User: The target is a DUF305 domain-containing protein from Alphaproteobacteria: MKAIAILAASAAMFAAPALAQQSGAQQQGPASMQHGQMAKQDYMKGMQDMHQKMMSANDADPDRAWALKMIEHHRGGIAMSDAVLKHGDDVEAKQMAQKSAEMQRKEIAELQAWLDKHGGRTPKP

The starting design is an antibody Fv: VH: DVQLQESGPGLVKPSQSLSLTCSVTGYSDDNVELWNWIRQFPGNKLEWMGYIFLSGFKRYNPSLKNRVSITRDTSKNQFFLKLNSVTAEDTARYYCTREDIYIFYWGQGTLVTVSA VL: DIVMTQSQKFMSTSVGDRVSITCKASQNIGHFLAWYQQKPGQSPKLLIYSASNRATGVPDRFTGSGSGTDFTLTINNMKSEDLADYFCQQYFDFPYTFGAGTKLELK

Modelled complex:
């Protein structure tokens, strides 16, 4: 698994280039506006579910706690990938989302198999 | 708990399309599960045909050369297989499966014979 | 595609024997390997996942071993209800692929 580090380097950086596609980017049709709103709802639900499940995935063993929490983290990531696959329109973004979801399913499988050999999948707070 | 049942015509003529339905009871809204079609040829060889995800995104076995289409109808708890331009070599028992993170739960399978 | 090879199509055995069924992958698949049992007229049944983990309800006499490219399903103290076809399946990469199967028969 690779973590994405986000470097927030500037409060003063303003992107004037965003106006270069004013007619295309700013005037989406009704179907595009509806899909954008539906995607926001799906992202919110996935993030809220993930947050709740990660917080309740507790274990006295820190290795087990990490595995239990990472399973829920990946389920949330898959939910966000589903949202863009359902509502998005860019082929490249959708391809990245599909590959990400498949990779996260594989990592869940590894975490589950490890848990099955280390006390099972039930949290032991 | 979750049960799967395949249905569709048992006999299909060459060059036509094979169409099957998988009916699911006890359906789960789990976003990590895949819904697969897998077929078993005479002589027992198994071939994964493709999956569809709960969100509707899908992947197909390249060996099927774009002849395959998998779709779903969430309002009826069903997903579907369409295989175009069939030949006698497509004669097999067709299974739908629920896959819970690489753990497959199989339907009973339905035999489809492709014959003139 | 990753080719899964089960070199023995048939194996003759007796009740009480220790039976070993092999499966070789055409490339390193780590531990992403499952074993299935299939009896006549039935759907495949999962026995082993992640190369060595027994599925729920599978008797202890079934054990899986190996990683990378070479995998073995071992049945200790073979019983008459264990006469079936056995398939390996890789889930390292799509498309999922299966071995051709090994059929256990009585001597």
């Amino acid at each position: 698994m690779k973590a994405i580090a986000i470097l927030a380097a500037s409060a003063a950086m303003f992107a004037a280039p965003a106006l270069a596609q004013q007619s295309g980017a700013q005037q989406q049709g009704p179907a595009s506006m509806q899909h954008g709103q539906m995607a926001k709802q799906d992202y919110m639900k996935g993030m809220q579910d993930m947050h709740q499940k990660m917080m309740s995935a507790n274990d006295a063993d820190p290795d087990r706690a990490w595995a239990l929490k990472m399973i829920e983290h990946h389920r949330g990531g898959i939910a966000m990938s589903d949202a863009v696959l359902k509502h998005g329109d860019d082929v490249e973004a959708k391809q990245m989302a599909q590959k990400s979801a498949e990779m996260q399913r594989k990592e869940i499988a590894e975490l589950q198999a490890w848990l099955d050999k280390h006390g099972g999948r039930t949290p032991k707070p | 708990d979750v049960q799967l049942q395949e249905s569709g015509p048992g006999l299909v003529k060459p060059s036509q399309s094979l169409s099957l339905t998988c009916s699911v009871t006890g359906y789960s809204d789990d976003n990590v599960e895949l819904w697969n079609w897998i077929r078993q040829f005479p002589g027992n060889k198994l071939e994964w045909m493709g999956y569809i995800f709960l969100s509707g995104f899908k992947r197909y076995n390249p060996s099927l050369k774009n002849r395959v289409s998998i779709t779903r109808d969430t309002s009826k708890n069903q997903f579907f297989l369409k295989l175009n331009s069939v030949t006698a070599e497509d004669t097999a028992r067709y299974y739908c499966t629920r896959e819970d993170i690489y753990i497959f739960y199989w339907g009973q399978g339905t035999l489809v014979t492709v014959s003139a | 595609d990753i080719v899964m090879t089960q070199s023995q199509k048939f194996m003759s055995t007796s009740v009480g024997d220790r039976v070993s069924i092999t499966c070789k992958a055409s490339q390193n698949i780590g531990h992403f390997l499952a074993w299935y049992q299939q009896k006549p007229g039935q759907s495949p049944k999962l026995l082993i996942y992640s190369a060595s983990n027994r599925a729920t309800g599978v008797p202890d006499r079934f054990t899986g071993s190996g990683s990378g490219t070479d995998f073995t399903l071992t049945i200790n103290n073979m019983k008459s209800e264990d006469l079936a076809d056995y398939f390996c399946q890789q889930y390292f990469d799509f498309p999922y692929t299966f071995g051709a199967g090994t059929k256990l028969e009585l001597k």

How does it sit on the target?

Expert: The structures and binding effects here are all predictions, not measurements, and could be mistaken. Numbering runs sequentially along each chain.

The Fv lies across a helical surface rich in charged residues. Heavy-chain D30, R59 and E99 form salt bridges with target R75, E102 and R105, respectively, while heavy-chain L34, F53 and I101 gather around R105. Light-chain F94 rests against target E102, light-chain F32 covers target K106 and E110, and light-chain Y49, S52 and N53 hydrogen bond along target A113, D116 and K117.

User: Hypothetically, would light-chain Y91->F and F94->Y make binding worse or better?

Expert: Neither, by prediction, so the starting design stays. In CDR-L3, position 91 only grazes target K106 with either ring, and Y94 lies against target E102 just as F94 does. Removing one hydroxyl and adding another seems to matter little here.

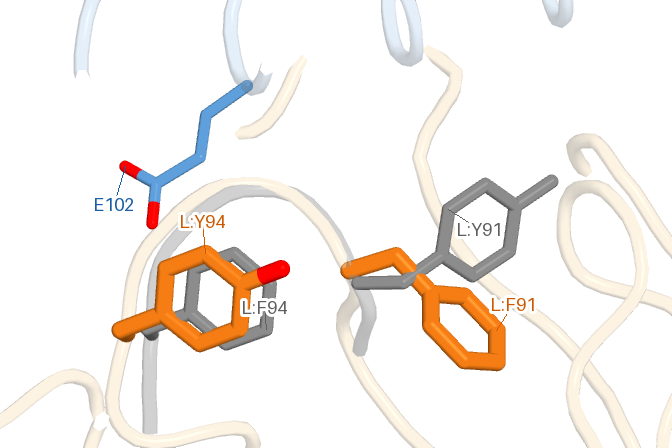
Light-chain Y91->F and F94->Y with target E102, showing old side chains in gray, new ones in orange and target residues in blue. The close-ups each come from a single predicted structure, whose polar contacts are dashed; the text goes by what most predictions agree on, which may be fewer bonds.

User: Do heavy-chain F53->Y and E99->W compromise binding?

Expert: Yes, they are predicted to compromise it severely, and both are dropped. F53 in CDR-H2 normally touches target I78, D82 and R105, and E99 in CDR-H3 pairs with R105. The variant cannot be placed reliably, so its contacts are unknown. Replacing a charge partner with a bulky indole is a plausible cause, but the tyrosine may contribute.

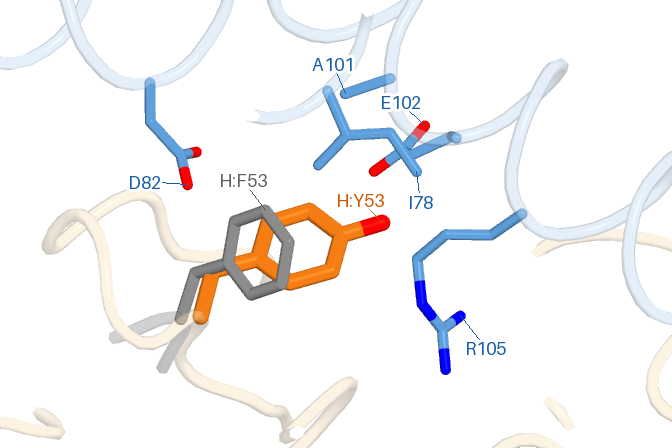
Heavy-chain F53->Y, laid onto the earlier design's pose, with target I78, D82, A101, E102 and R105.

User: How would you describe the impact of heavy-chain F57->Y?

Expert: Negligible, the prediction suggests, so F57 stays. Either ring in this CDR-H2 position lies against target L85 and Q98. Tyrosine adds a hydrogen bond to Q98, but heavy-chain S55 loses its bond to target D82, and the two changes may cancel.

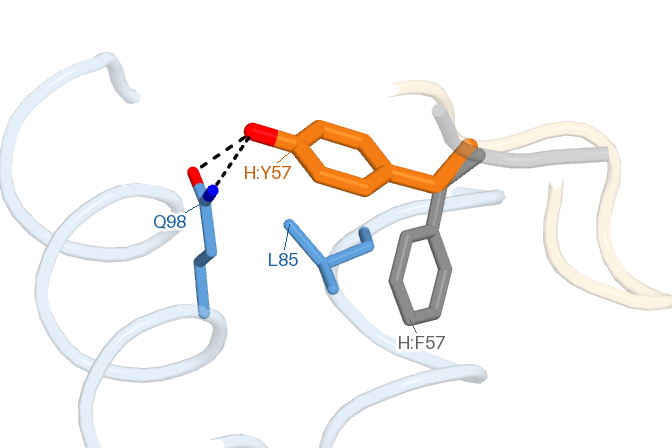
Heavy-chain F57->Y, with the old binder laid onto the new pose, beside target L85 and Q98.

User: How would heavy-chain V32->Q and Y102->S change engagement with the target?

Expert: They strengthen predicted engagement, and both carry forward. In CDR-H1, Q32 keeps valine's contact with target R75 and the backbone hydrogen bond to target R105. Being longer and polar, it also reaches target I78 and hydrogen bonds to the R75 backbone.

In CDR-H3, S102 gives up tyrosine's packing against target K106 and A109, merely brushing the latter. Heavy-chain N31 loses its bond to the target R75 backbone, and heavy-chain I101 its contact with target R105. Glutamine looks the likelier source of the gain, but neither substitution is tested alone.

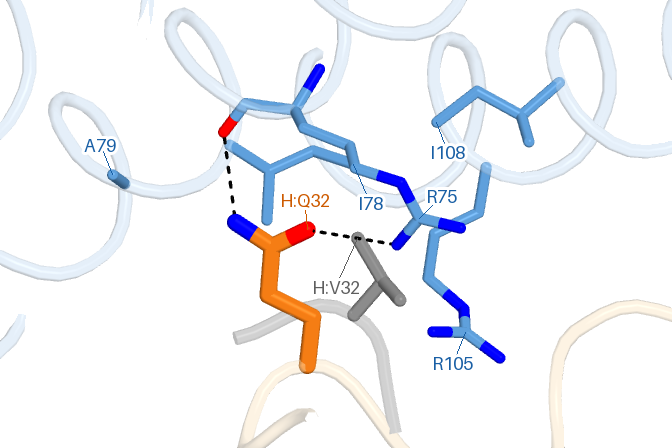
Heavy-chain V32->Q with target R75, I78, A79, R105 and I108.

User: If the best design so far acquires light-chain G30->R, which direction would binding move?

Expert: Upward, according to the prediction, and R30 is kept. Glycine at this CDR-L1 position makes no lasting contact, whereas arginine forms a salt bridge with target E110. A long, positive side chain probably helps by reaching an acid that glycine cannot. The heavy chain also adjusts: its F53 gains contact with target A101 and its L54 with target I78 and D82, while its F57 leaves D82.

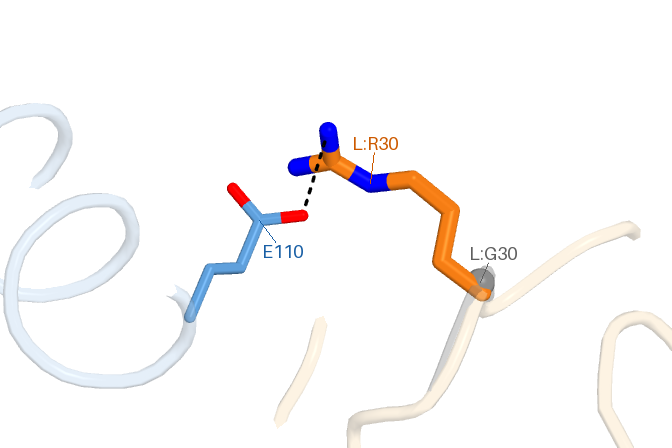
Light-chain G30->R with target E110.

User: How is the thermodynamic favorability of binding affected by heavy-chain Q32->L and L54->S?

Expert: It is computed to go down, so neither is kept. L32 still touches target R75 and I78 and adds I108, but its hydrocarbon side chain cannot hydrogen bond to the R75 backbone. In CDR-H2, the small S54 loses leucine's packing against target I78 and D82. Either loss could outweigh the new contacts.

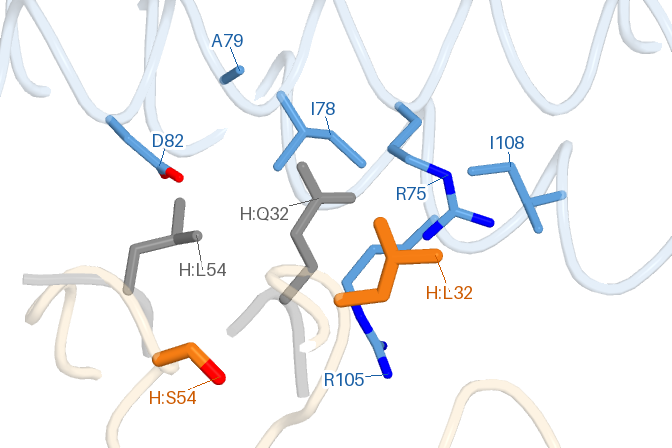
Heavy-chain Q32->L and L54->S with target R75, I78, A79, D82, R105 and I108.

User: Would heavy-chain F53->T and I101->F make binding worse or better?

Expert: Better, by prediction, and both join the best design so far. In CDR-H3, F101 covers target R105, I108, A109 and Q112, as isoleucine does, and extends to target R75. A broad ring plausibly suits this patch of nonpolar residues and arginine stems. Heavy-chain Q32 also gains another hydrogen bond to target R75.

T53 largely gives up phenylalanine's contacts with target A101 and R105, and heavy-chain L54 comes away from target I78 and D82. Whether threonine helps or is simply tolerated is unresolved.

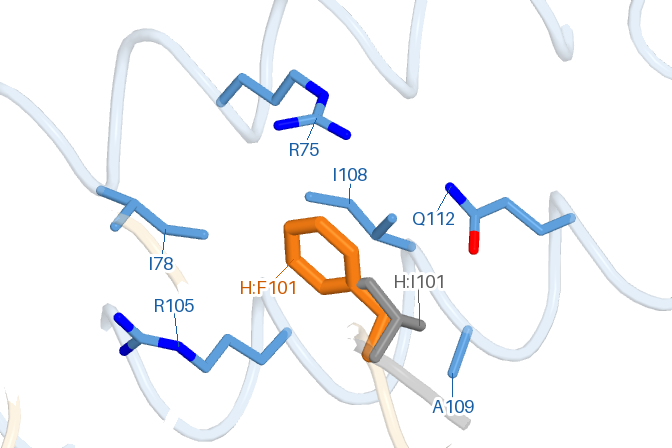
Heavy-chain I101->F with target R75, I78, R105, I108, A109 and Q112.

User: Does light-chain F94->I compromise binding relative to the best design so far?

Expert: Yes, predicted binding suffers, so F94 stays. Its ring rests on target E102, while isoleucine makes no stable contact. Heavy-chain Y51 also loses its hydrogen bonds to target Q98 and E102, and new contacts between light-chain F92 and target K106 apparently do not compensate. This suggests that position 94 needs the reach and flat face of a ring, beyond hydrophobicity alone.

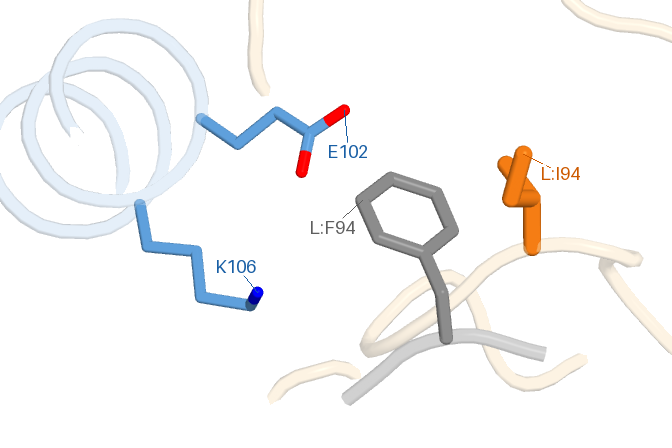
Light-chain F94->I with target E102 and K106.

User: What is the impact of heavy-chain L34->I with light-chain N53->W?

Expert: Strongly negative in the prediction, and both are discarded. I34 in CDR-H1 touches target R105 as leucine does. In CDR-L2, W53 lies against target D116 and K117 but loses asparagine's hydrogen bond to the target A113 backbone. Packing also disappears between light-chain Y49 and target A113, heavy-chain F101 and target Q112, and heavy-chain R59 and target E102. The bulkier ring or the altered branching may unsettle the fit, though the contacts do not fully explain so large a drop.

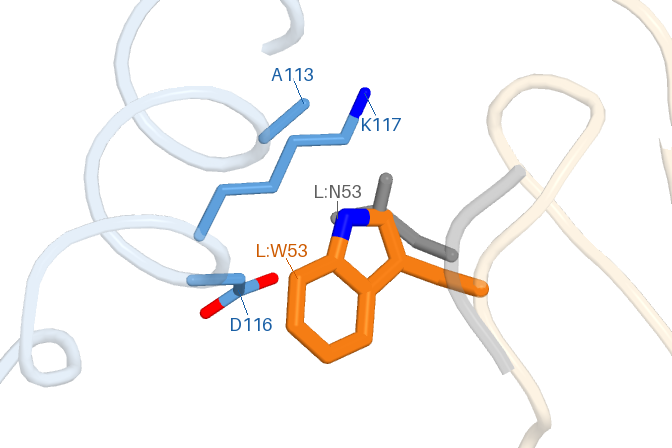
Light-chain N53->W with target A113, D116 and K117.

User: How would light-chain F92->H and Y96->E change engagement?

Expert: They weaken modelled engagement and are not kept. In CDR-L3, position 92 hardly meets target K106 either way. E96 replaces tyrosine's hydrogen bond to K106 with a salt bridge, while heavy-chain F101 loses target Q112. The contacts give no clear explanation, but a salt bridge need not repay the cost of stripping water from a charge or removing a ring.

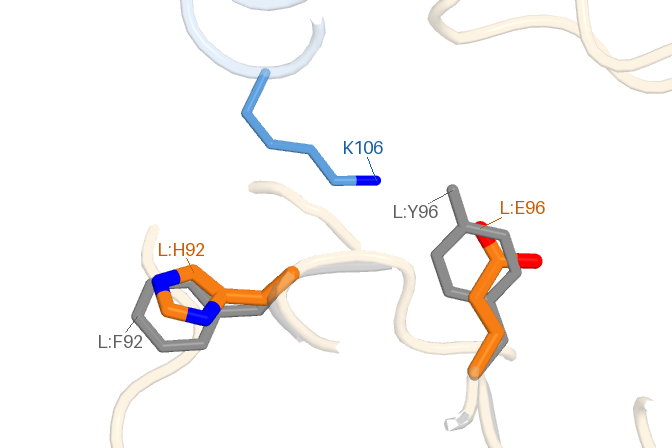
Light-chain F92->H and Y96->E with target K106.

User: If the best design so far acquires heavy-chain R59->I and light-chain F92->Y, which way would binding move?

Expert: Downward is the expectation, so both are left behind. R59 in CDR-H2 lies along target E102 and pairs with its charge, whereas the shorter, neutral isoleucine only skims target Q98 and E102. Heavy-chain Y51 and S55 lose their hydrogen bonds to target E102 and D82, respectively. Light-chain Y92 gains a backbone hydrogen bond to target K106, but the losses around E102 probably dominate.

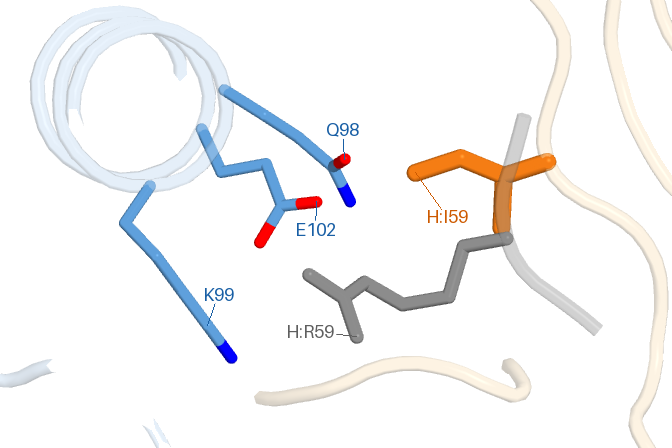
Heavy-chain R59->I with target Q98, K99 and E102.

User: How do light-chain N53->S and F94->K affect the favorability of binding?

Expert: It is predicted to fall, and neither carries forward. S53 loses asparagine's bond to the target A113 backbone and scarcely reaches target K117. K94 might seem a natural partner for target E102, yet it hardly touches the residue that phenylalanine rests against. Heavy-chain F57 also loses target S81 and A97. This fits a preference for a ring at light-chain 94, although the serine may share the blame.

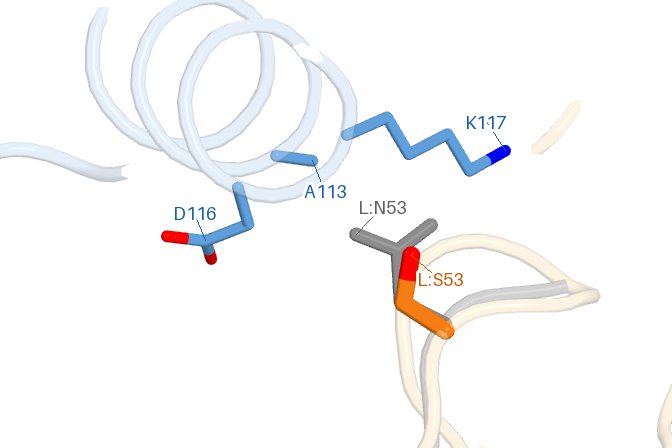
Light-chain N53->S with target A113, D116 and K117.

User: Hypothetically, would heavy-chain R59->Y and light-chain Y96->A make binding worse or better?

Expert: Far worse, by prediction, so the best design so far is unchanged. They remove the arginine that pairs with target E102 and the tyrosine that hydrogen bonds to target K106. No dependable bound arrangement emerges, so it is only an inference that losing these neighboring anchors causes the decline.

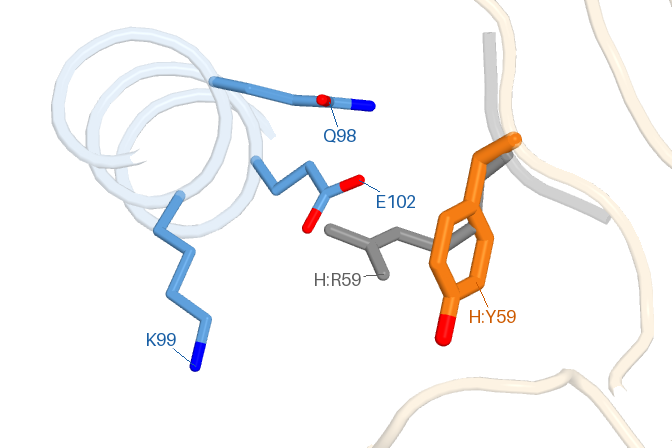
Heavy-chain R59->Y, laid onto the earlier design's pose, with target Q98, K99 and E102.

User: Do light-chain R30->Y and Y96->D compromise binding?

Expert: Yes, the computed loss is large, and both are rejected. Tyrosine cannot reproduce R30's salt bridge with target E110, and aspartate puts a short, charged group where Y96 reaches target K106. Either could matter, but the variant's placement is too uncertain to reveal new contacts.

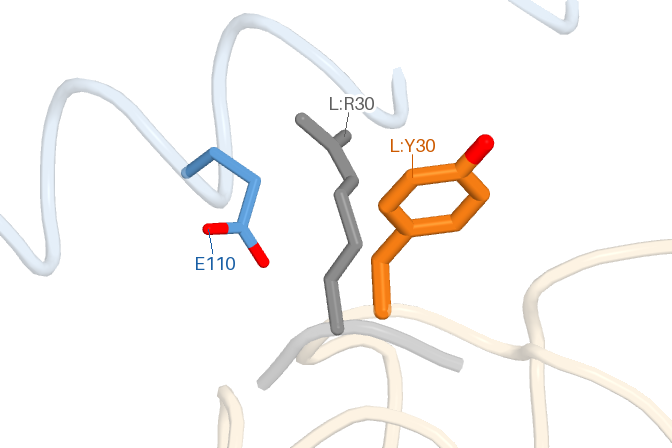
Light-chain R30->Y with target E110.

User: Which design is best overall?

Expert: The one carrying heavy-chain V32->Q, F53->T, I101->F and Y102->S, plus light-chain G30->R. It is predicted to bind far better than the start, with a confidently modelled interface.

Its sequence is: VH: DVQLQESGPGLVKPSQSLSLTCSVTGYSDDNQELWNWIRQFPGNKLEWMGYITLSGFKRYNPSLKNRVSITRDTSKNQFFLKLNSVTAEDTARYYCTREDFSIFYWGQGTLVTVSA VL: DIVMTQSQKFMSTSVGDRVSITCKASQNIRHFLAWYQQKPGQSPKLLIYSASNRATGVPDRFTGSGSGTDFTLTINNMKSEDLADYFCQQYFDFPYTFGAGTKLELK

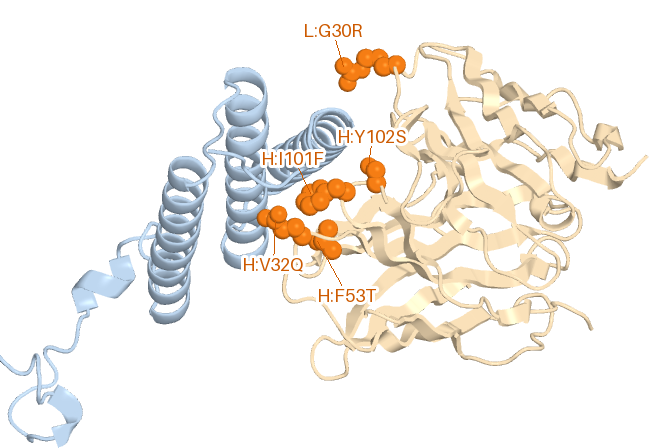
The final complex, with the target in pale blue, the binder in pale orange and side chains that differ from the start as orange spheres.

User: What does this target want from a binder?

Expert: The predictions favor opposite charges placed within reach: heavy-chain D30 for target R75, heavy-chain R59 for target E102, and light-chain R30 for target E110. They also favor an aromatic ring at light-chain 94 against target E102, and accept phenylalanine or tyrosine at heavy-chain 57 beside target L85 and Q98.

Paired substitutions suggest, less firmly, a long hydrogen-bonding side chain at heavy-chain 32 by target R75, a broad ring at heavy-chain 101 over target I108 and A109, asparagine at light-chain 53 for the target A113 backbone, and tyrosine at light-chain 96 for target K106.

The predictions disfavor designs with tryptophan at heavy-chain 99 or light-chain 53, and those that lose either anchoring arginine. Charge matching alone appears insufficient: designs that trade a contacting ring for lysine at light-chain 94, or for an acid at light-chain 96, fare worse despite an opposite charge nearby.